The target was 7,8-dihydroneopterin aldolase from Betaproteobacteria.

Target sequence: MDIIFLRELKVETLIGVYEWEKRVPQTLQLDMEIALPTSRACQTDDIQDALDYSEIVSHIQNALGSHHFSLLEALAEHIAQILLVDFNVPWVRISAAKINAIRNCQRIGIRIERWKEGFCPAQGPDS

Starting minibinder sequence: GPPRISPAERATLRRQIRGVFADDPDVDEQERQLLDHFEAILAREGPEAYEALKRNLRRAYEEAQ

Predicted complex (target, then binder):
Amino acid sequence: MDIIFLRELKVETLIGVYEWEKRVPQTLQLDMEIALPTSRACQTDDIQDALDYSEIVSHIQNALGSHHFSLLEALAEHIAQILLVDFNVPWVRISAAKINAIRNCQRIGIRIERWKEGFCPAQGPDS
Amino acid sequence: GPPRISPAERATLRRQIRGVFADDPDVDEQERQLLDHFEAILAREGPEAYEALKRNLRRAYEEAQ
Repeated sequence: MDIIFLRELKVETLIGVYEWEKRVPQTLQLDMEIALPTSRACQTDDIQDALDYSEIVSHIQNALGSHHFSLLEALAEHIAQILLVDFNVPWVRISAAKINAIRNCQRIGIRIERWKEGFCPAQGPDS
Repeated sequence: GPPRISPAERATLRRQIRGVFADDPDVDEQERQLLDHFEAILAREGPEAYEALKRNLRRAYEEAQ
């Protein structure tokens, strides 16, 4: 299974349940692994066969810039559905993290793994 | 030691926060929570993350005018 990965992607979004978090955007760190729908670009070296990760980043930034999420879980799920549905990727793993300044925990984050119906889970990491 | 927010900058942040939350029944709590978060960001993530949050607050403040 061929994977494109995006690491340490910074996005600005309204995230959290505190009232200030509903009005003042925070920087989230996203880390994503995205299975290629085809390995064709690996063989052809043709940009037309490649997954357009720049378009993916722009789409995610726009979607998160227009919506408030209370929970990291819901935010991560929304990103996963963009990738699976709008970009037709077969499998994705997403981590999203923010700083938790109010508790004894330095950072809080979520990691999810999602795939299309019919995708073979043996191609992903053992869960 | 860890970097700290200067008293002058803290006063600026306080003014902007209170402007964003002027209609909030608990503006003092919003100020306290968000200032604590600014301190944590500066200490834990560094100046680039801190400046990003400052820009986000300023934009929210300007929109609240």

Every structure and binding outcome described here was predicted by computation, and none was measured.

The first mutant combined R59Y and A60L. Of the two designs, the starting one was the better predicted binder and remained the incumbent. Position 59, in the binder's third helix, made no lasting contact as either residue. A60 had only grazed target R23 and V24, whereas leucine packed against both. However, binder V20 lost its packing on target R23, and binder H37 and A40 lost target A101. The larger side chain may have shifted the binder, though neither edit was tested alone.

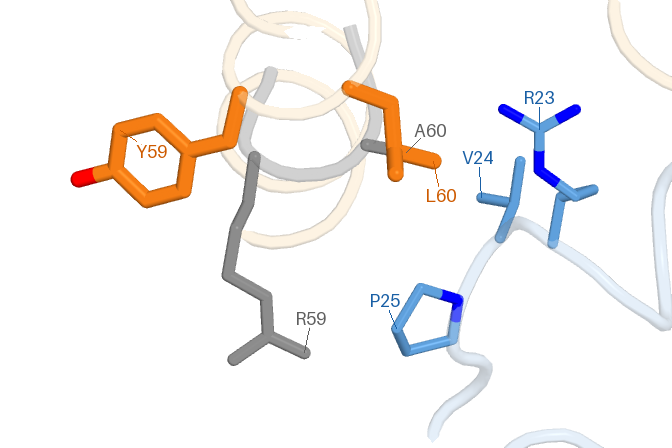
A60L and R59Y near target R23, V24 and P25, with old side chains in gray, new ones in orange and target residues in blue. Here and below, any dashes link polar atoms that lie close in one sampled model; the text counts only contacts that most of the models share.

L34I with A60E appeared, in the prediction, to impair binding severely. L34, in the binder's second helix, had rested against target W20, but the mutant could not be placed reliably on the target. There were therefore no new contacts to show which edit was responsible.

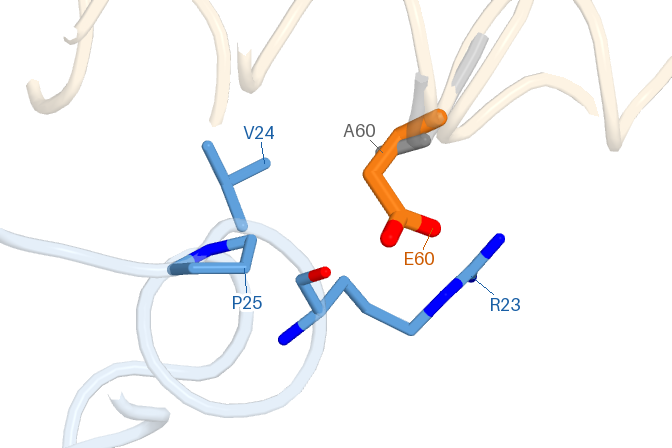
A60E near target R23, V24 and P25.

With F21E, the complex was predicted to form less readily. F21, in the binder's first helix, had packed against target W20, R23 and V24. Glutamate kept W20, hydrogen-bonded to its backbone and touched E19, but lost R23 and V24. A new salt bridge between binder D36 and target R103 did not compensate. Replacing a hydrophobic ring with a charge beside the acidic E19 was probably costly.

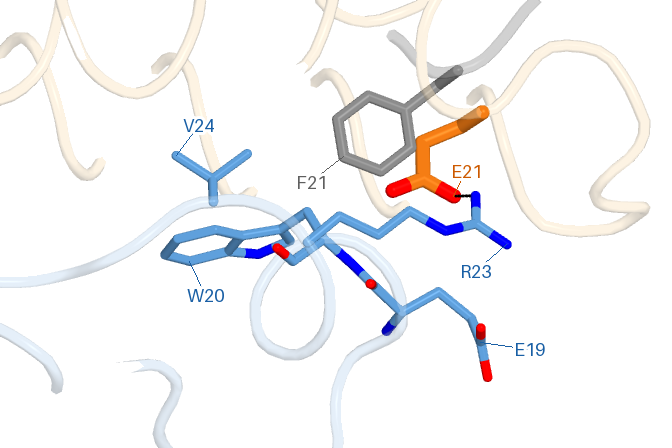
F21E with target E19, W20, R23 and V24.

Between the incumbent and the mutant carrying I41M and E45D, the prediction favored neither, so the incumbent stayed. Both second-helix positions had packed on target I99. Methionine only brushed I99 and N100, while the shorter aspartate kept I99 but lost the salt bridge to target R107. That bridge seemed dispensable, at least in this pairing.

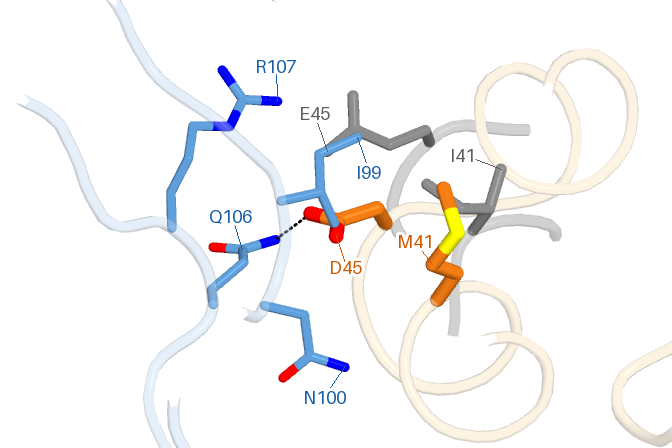
E45D and I41M with target I99, N100, Q106 and R107.

V20Q with A60Y appeared to weaken predicted binding. Binder V20, in the first helix, had packed on target R23 and made a backbone hydrogen bond to it, whereas glutamine hardly reached it. Tyrosine at 60 now packed on and hydrogen-bonded to that arginine. The exchange may have been a poor one, but the two effects could not be separated.

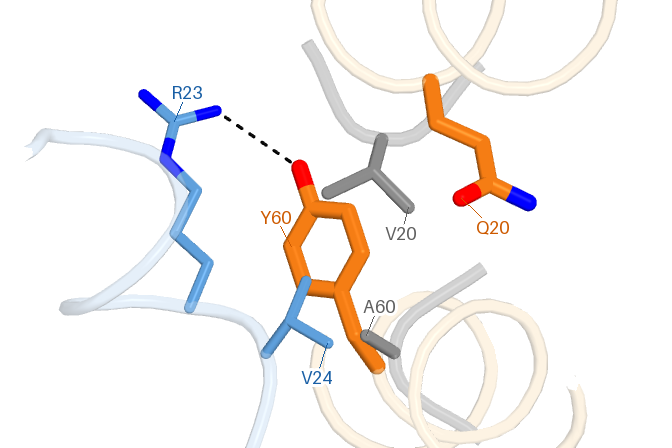
A60Y and V20Q with target R23 and V24.

With F21L, the complex was expected to form more readily, and this mutant became the incumbent. Leucine kept target W20 and R23 and traded V24 for E19. Binder D24 also settled against E19, and binder Q30 gained a hydrogen bond to its backbone. A smaller side chain that was still hydrophobic probably let this region seat more closely.

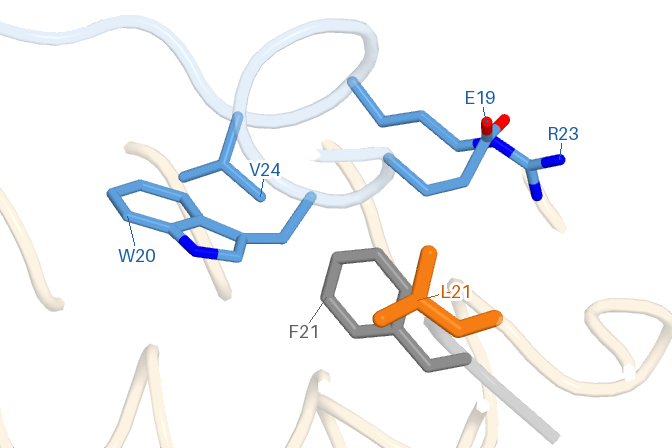
F21L with target E19, W20, R23 and V24.

Of the incumbent and the A60D mutant, the incumbent was by far the better predicted binder. Alanine had sat just within reach of target R23 and V24, and with aspartate no dependable binding arrangement emerged. As with the earlier glutamate mutant, an acid here brought no benefit despite the nearby arginine, perhaps because the site was too tight for a charged group.

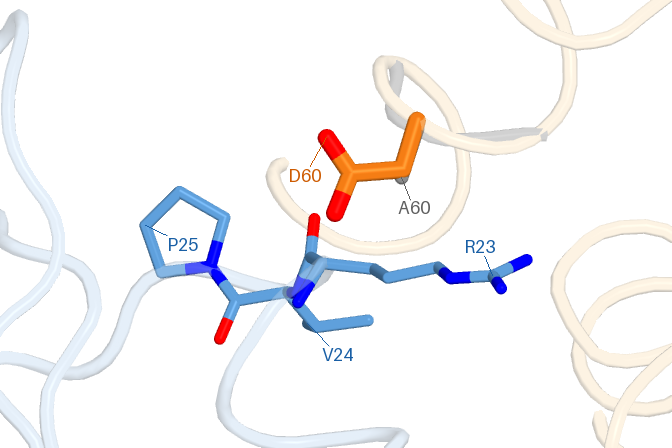
A60D near target R23, V24 and P25, with the mutant laid onto the earlier design's pose.

Q33E appeared to leave modelled binding about the same and was not kept. Glutamine and glutamate both packed on target Y18 from the binder's second helix, suggesting that this contact depended little on charge.

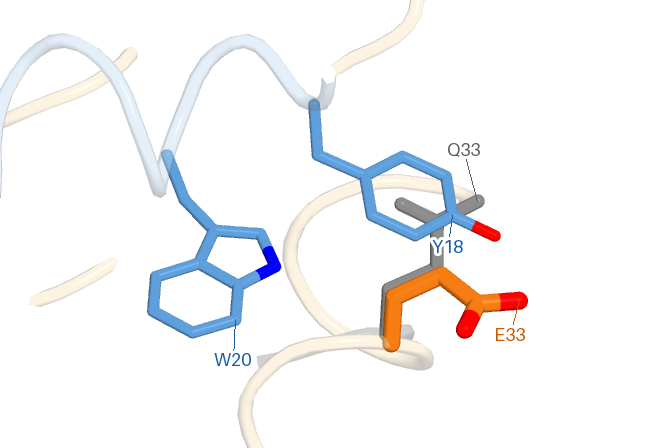
Q33E with target Y18 and W20.

With I41H, the complex was predicted to form about as readily, and the incumbent stayed. In the incumbent, I41 lay against target N100, while histidine lay against I99. Position 41 seemed to tolerate quite different side chains.

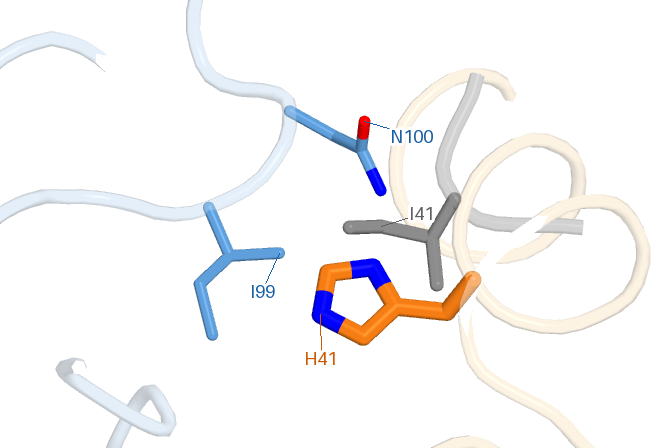
I41H with target I99 and N100.

Between the incumbent and the mutant with R44E and N56E, the prediction strongly favored the incumbent. R44, in the binder's second helix, had hydrogen-bonded to the backbone of target I102, but glutamate merely skimmed N100 and Q106. N56, in the third helix, had hydrogen-bonded to target E12 and the backbone of P25, and glutamate kept only the packing on P25. Both edits removed hydrogen-bond donors, and N56E probably also set an acid against E12. Their separate costs remained unknown.

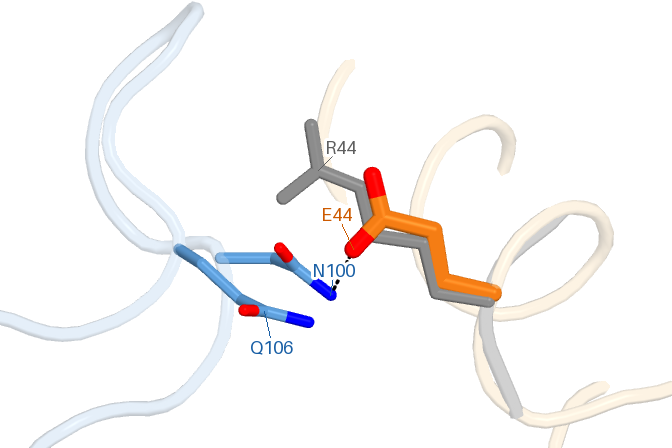
R44E with target N100 and Q106, with the old binder laid onto the new pose.

Q30L appeared to reduce predicted binding sharply. Q30, in the binder's second helix, had hydrogen-bonded to the backbone of target E19 and W20. Leucine still packed on E19 but could not make those bonds, and binder D24 lost its packing there. The glutamine's amide was probably anchoring this part of the interface.

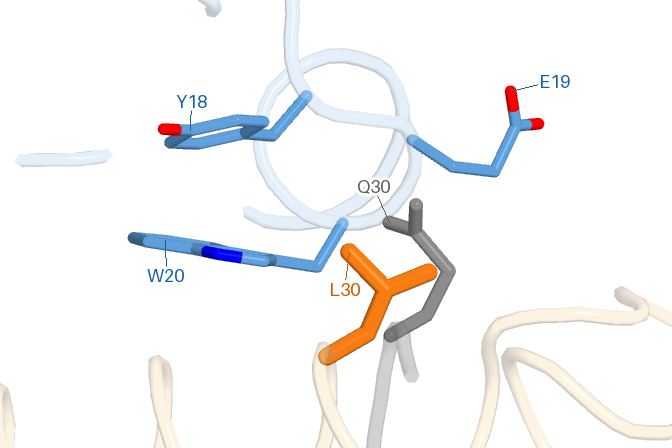
Q30L with target Y18, E19 and W20.

With A52T, the complex was expected to form more readily, and the edit joined F21L in the incumbent. Alanine, in the binder's third helix, had made no consistent contact, whereas threonine packed on target E12. A slightly larger, uncharged polar side chain likely extended the interface without repelling the acid.

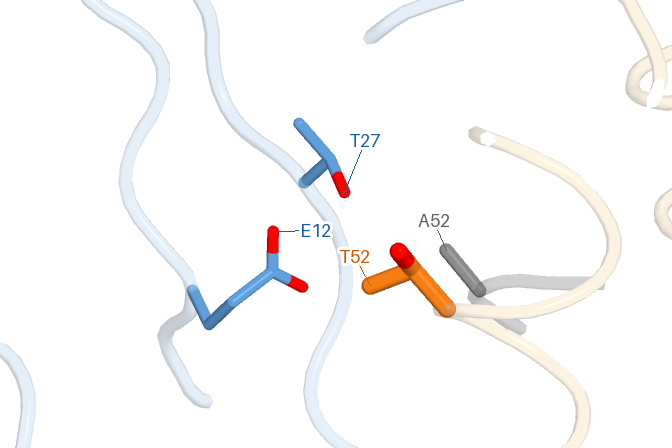
A52T with target E12 and T27.

Of the incumbent and the mutant with Q30V and H37Y, the better predicted binder was the incumbent. Valine touched target W20 but lost the backbone hydrogen bonds. At 37, also in the second helix, tyrosine kept histidine's packing on W20, added target N100 and hydrogen-bonded to the backbone of I99. Given Q30L, valine was the likelier liability, though tyrosine's own effect was unresolved.

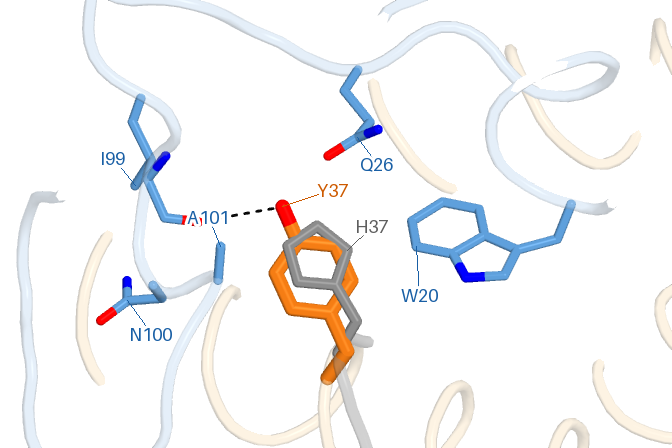
H37Y with target W20, Q26, I99, N100 and A101.

L21N appeared to impair modelled binding. Leucine had packed on target E19, W20 and R23, while asparagine retained only W20. As with glutamate, a polar residue seemed a poor match for the tryptophan ring and the arginine's hydrocarbon stem.

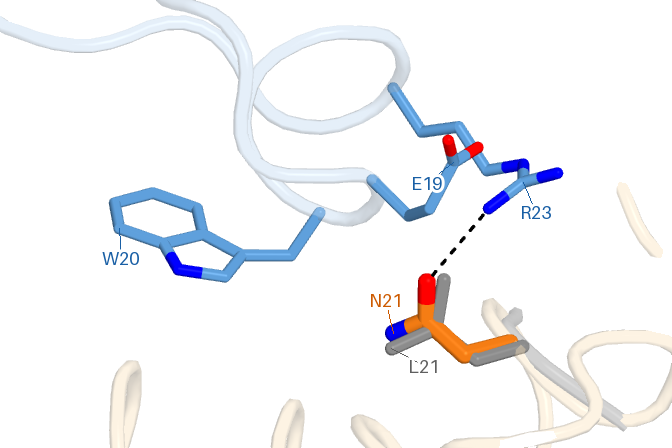
L21N with target E19, W20 and R23.

With Q33L and I41T, the complex was predicted to form more readily, and both edits were carried forward. Leucine packed on target Y18, as glutamine had, while threonine loosened the contact with target I99. Binder D23, in a loop, gained a salt bridge to target R23. A hydrophobic partner for the Y18 ring plausibly helped, but neither edit could be credited alone.

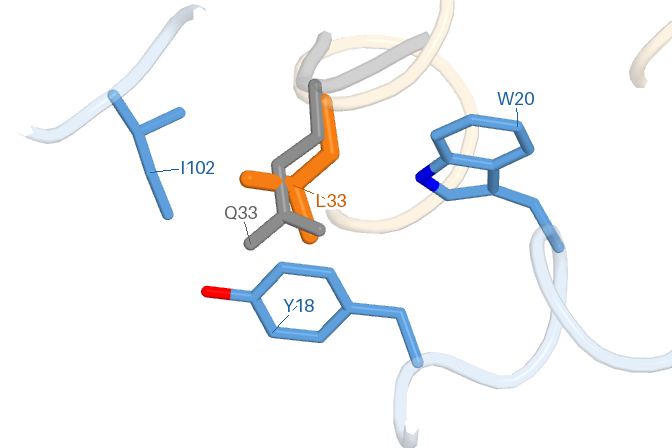
Q33L with target Y18, W20 and I102.

Between the incumbent and the Q30Y mutant, the incumbent was predicted to bind far better. Tyrosine packed on target Y18 and W20 but gave up the backbone hydrogen bonds to E19 and W20. Binder D23 also lost its salt bridge, and binder D24 its packing on E19. Again, packing did not seem to replace the amide.

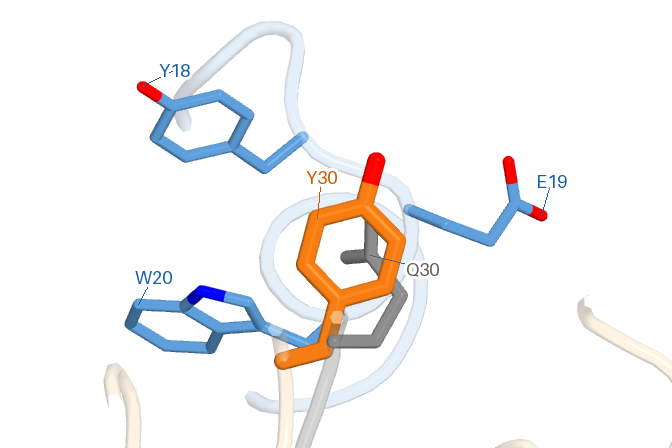
Q30Y with target Y18, E19 and W20.

The best design carried F21L, Q33L, I41T and A52T. Its interface was modelled with confidence, and it was predicted to bind far better than the starting design.

Final sequence: GPPRISPAERATLRRQIRGVLADDPDVDEQERLLLDHFEATLAREGPEAYETLKRNLRRAYEEAQ

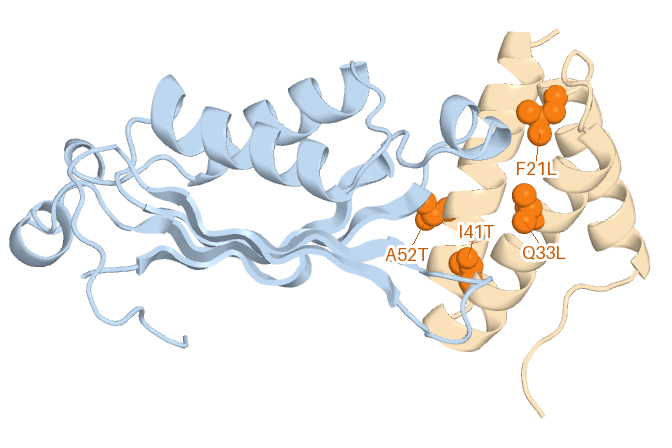
The whole final complex, with the target in pale blue, the binder in pale orange and the side chains that differ from the start as orange spheres.

The predictions favored a binder built around the target stretch from Y18 to P25. Most clearly, they preferred glutamine at binder position 30, hydrogen-bonded to the backbone of target E19 and W20, and leucine at 21, packed on target E19, W20 and R23. They also favored threonine at 52 against target E12 and, as a pair, leucine at 33 against target Y18 with threonine at the otherwise tolerant position 41. Binder V20, L34, H37, R44 and N56 supplied further packing and hydrogen bonds and seemed worth keeping, although each was changed only alongside another edit. The predictions disfavored polar residues at 21, hydrophobic or aromatic replacements at 30, and acids at 44 and 56 together. At 60, alanine remained the preferred residue, since every mutant with an acidic or bulky side chain there was predicted to bind worse.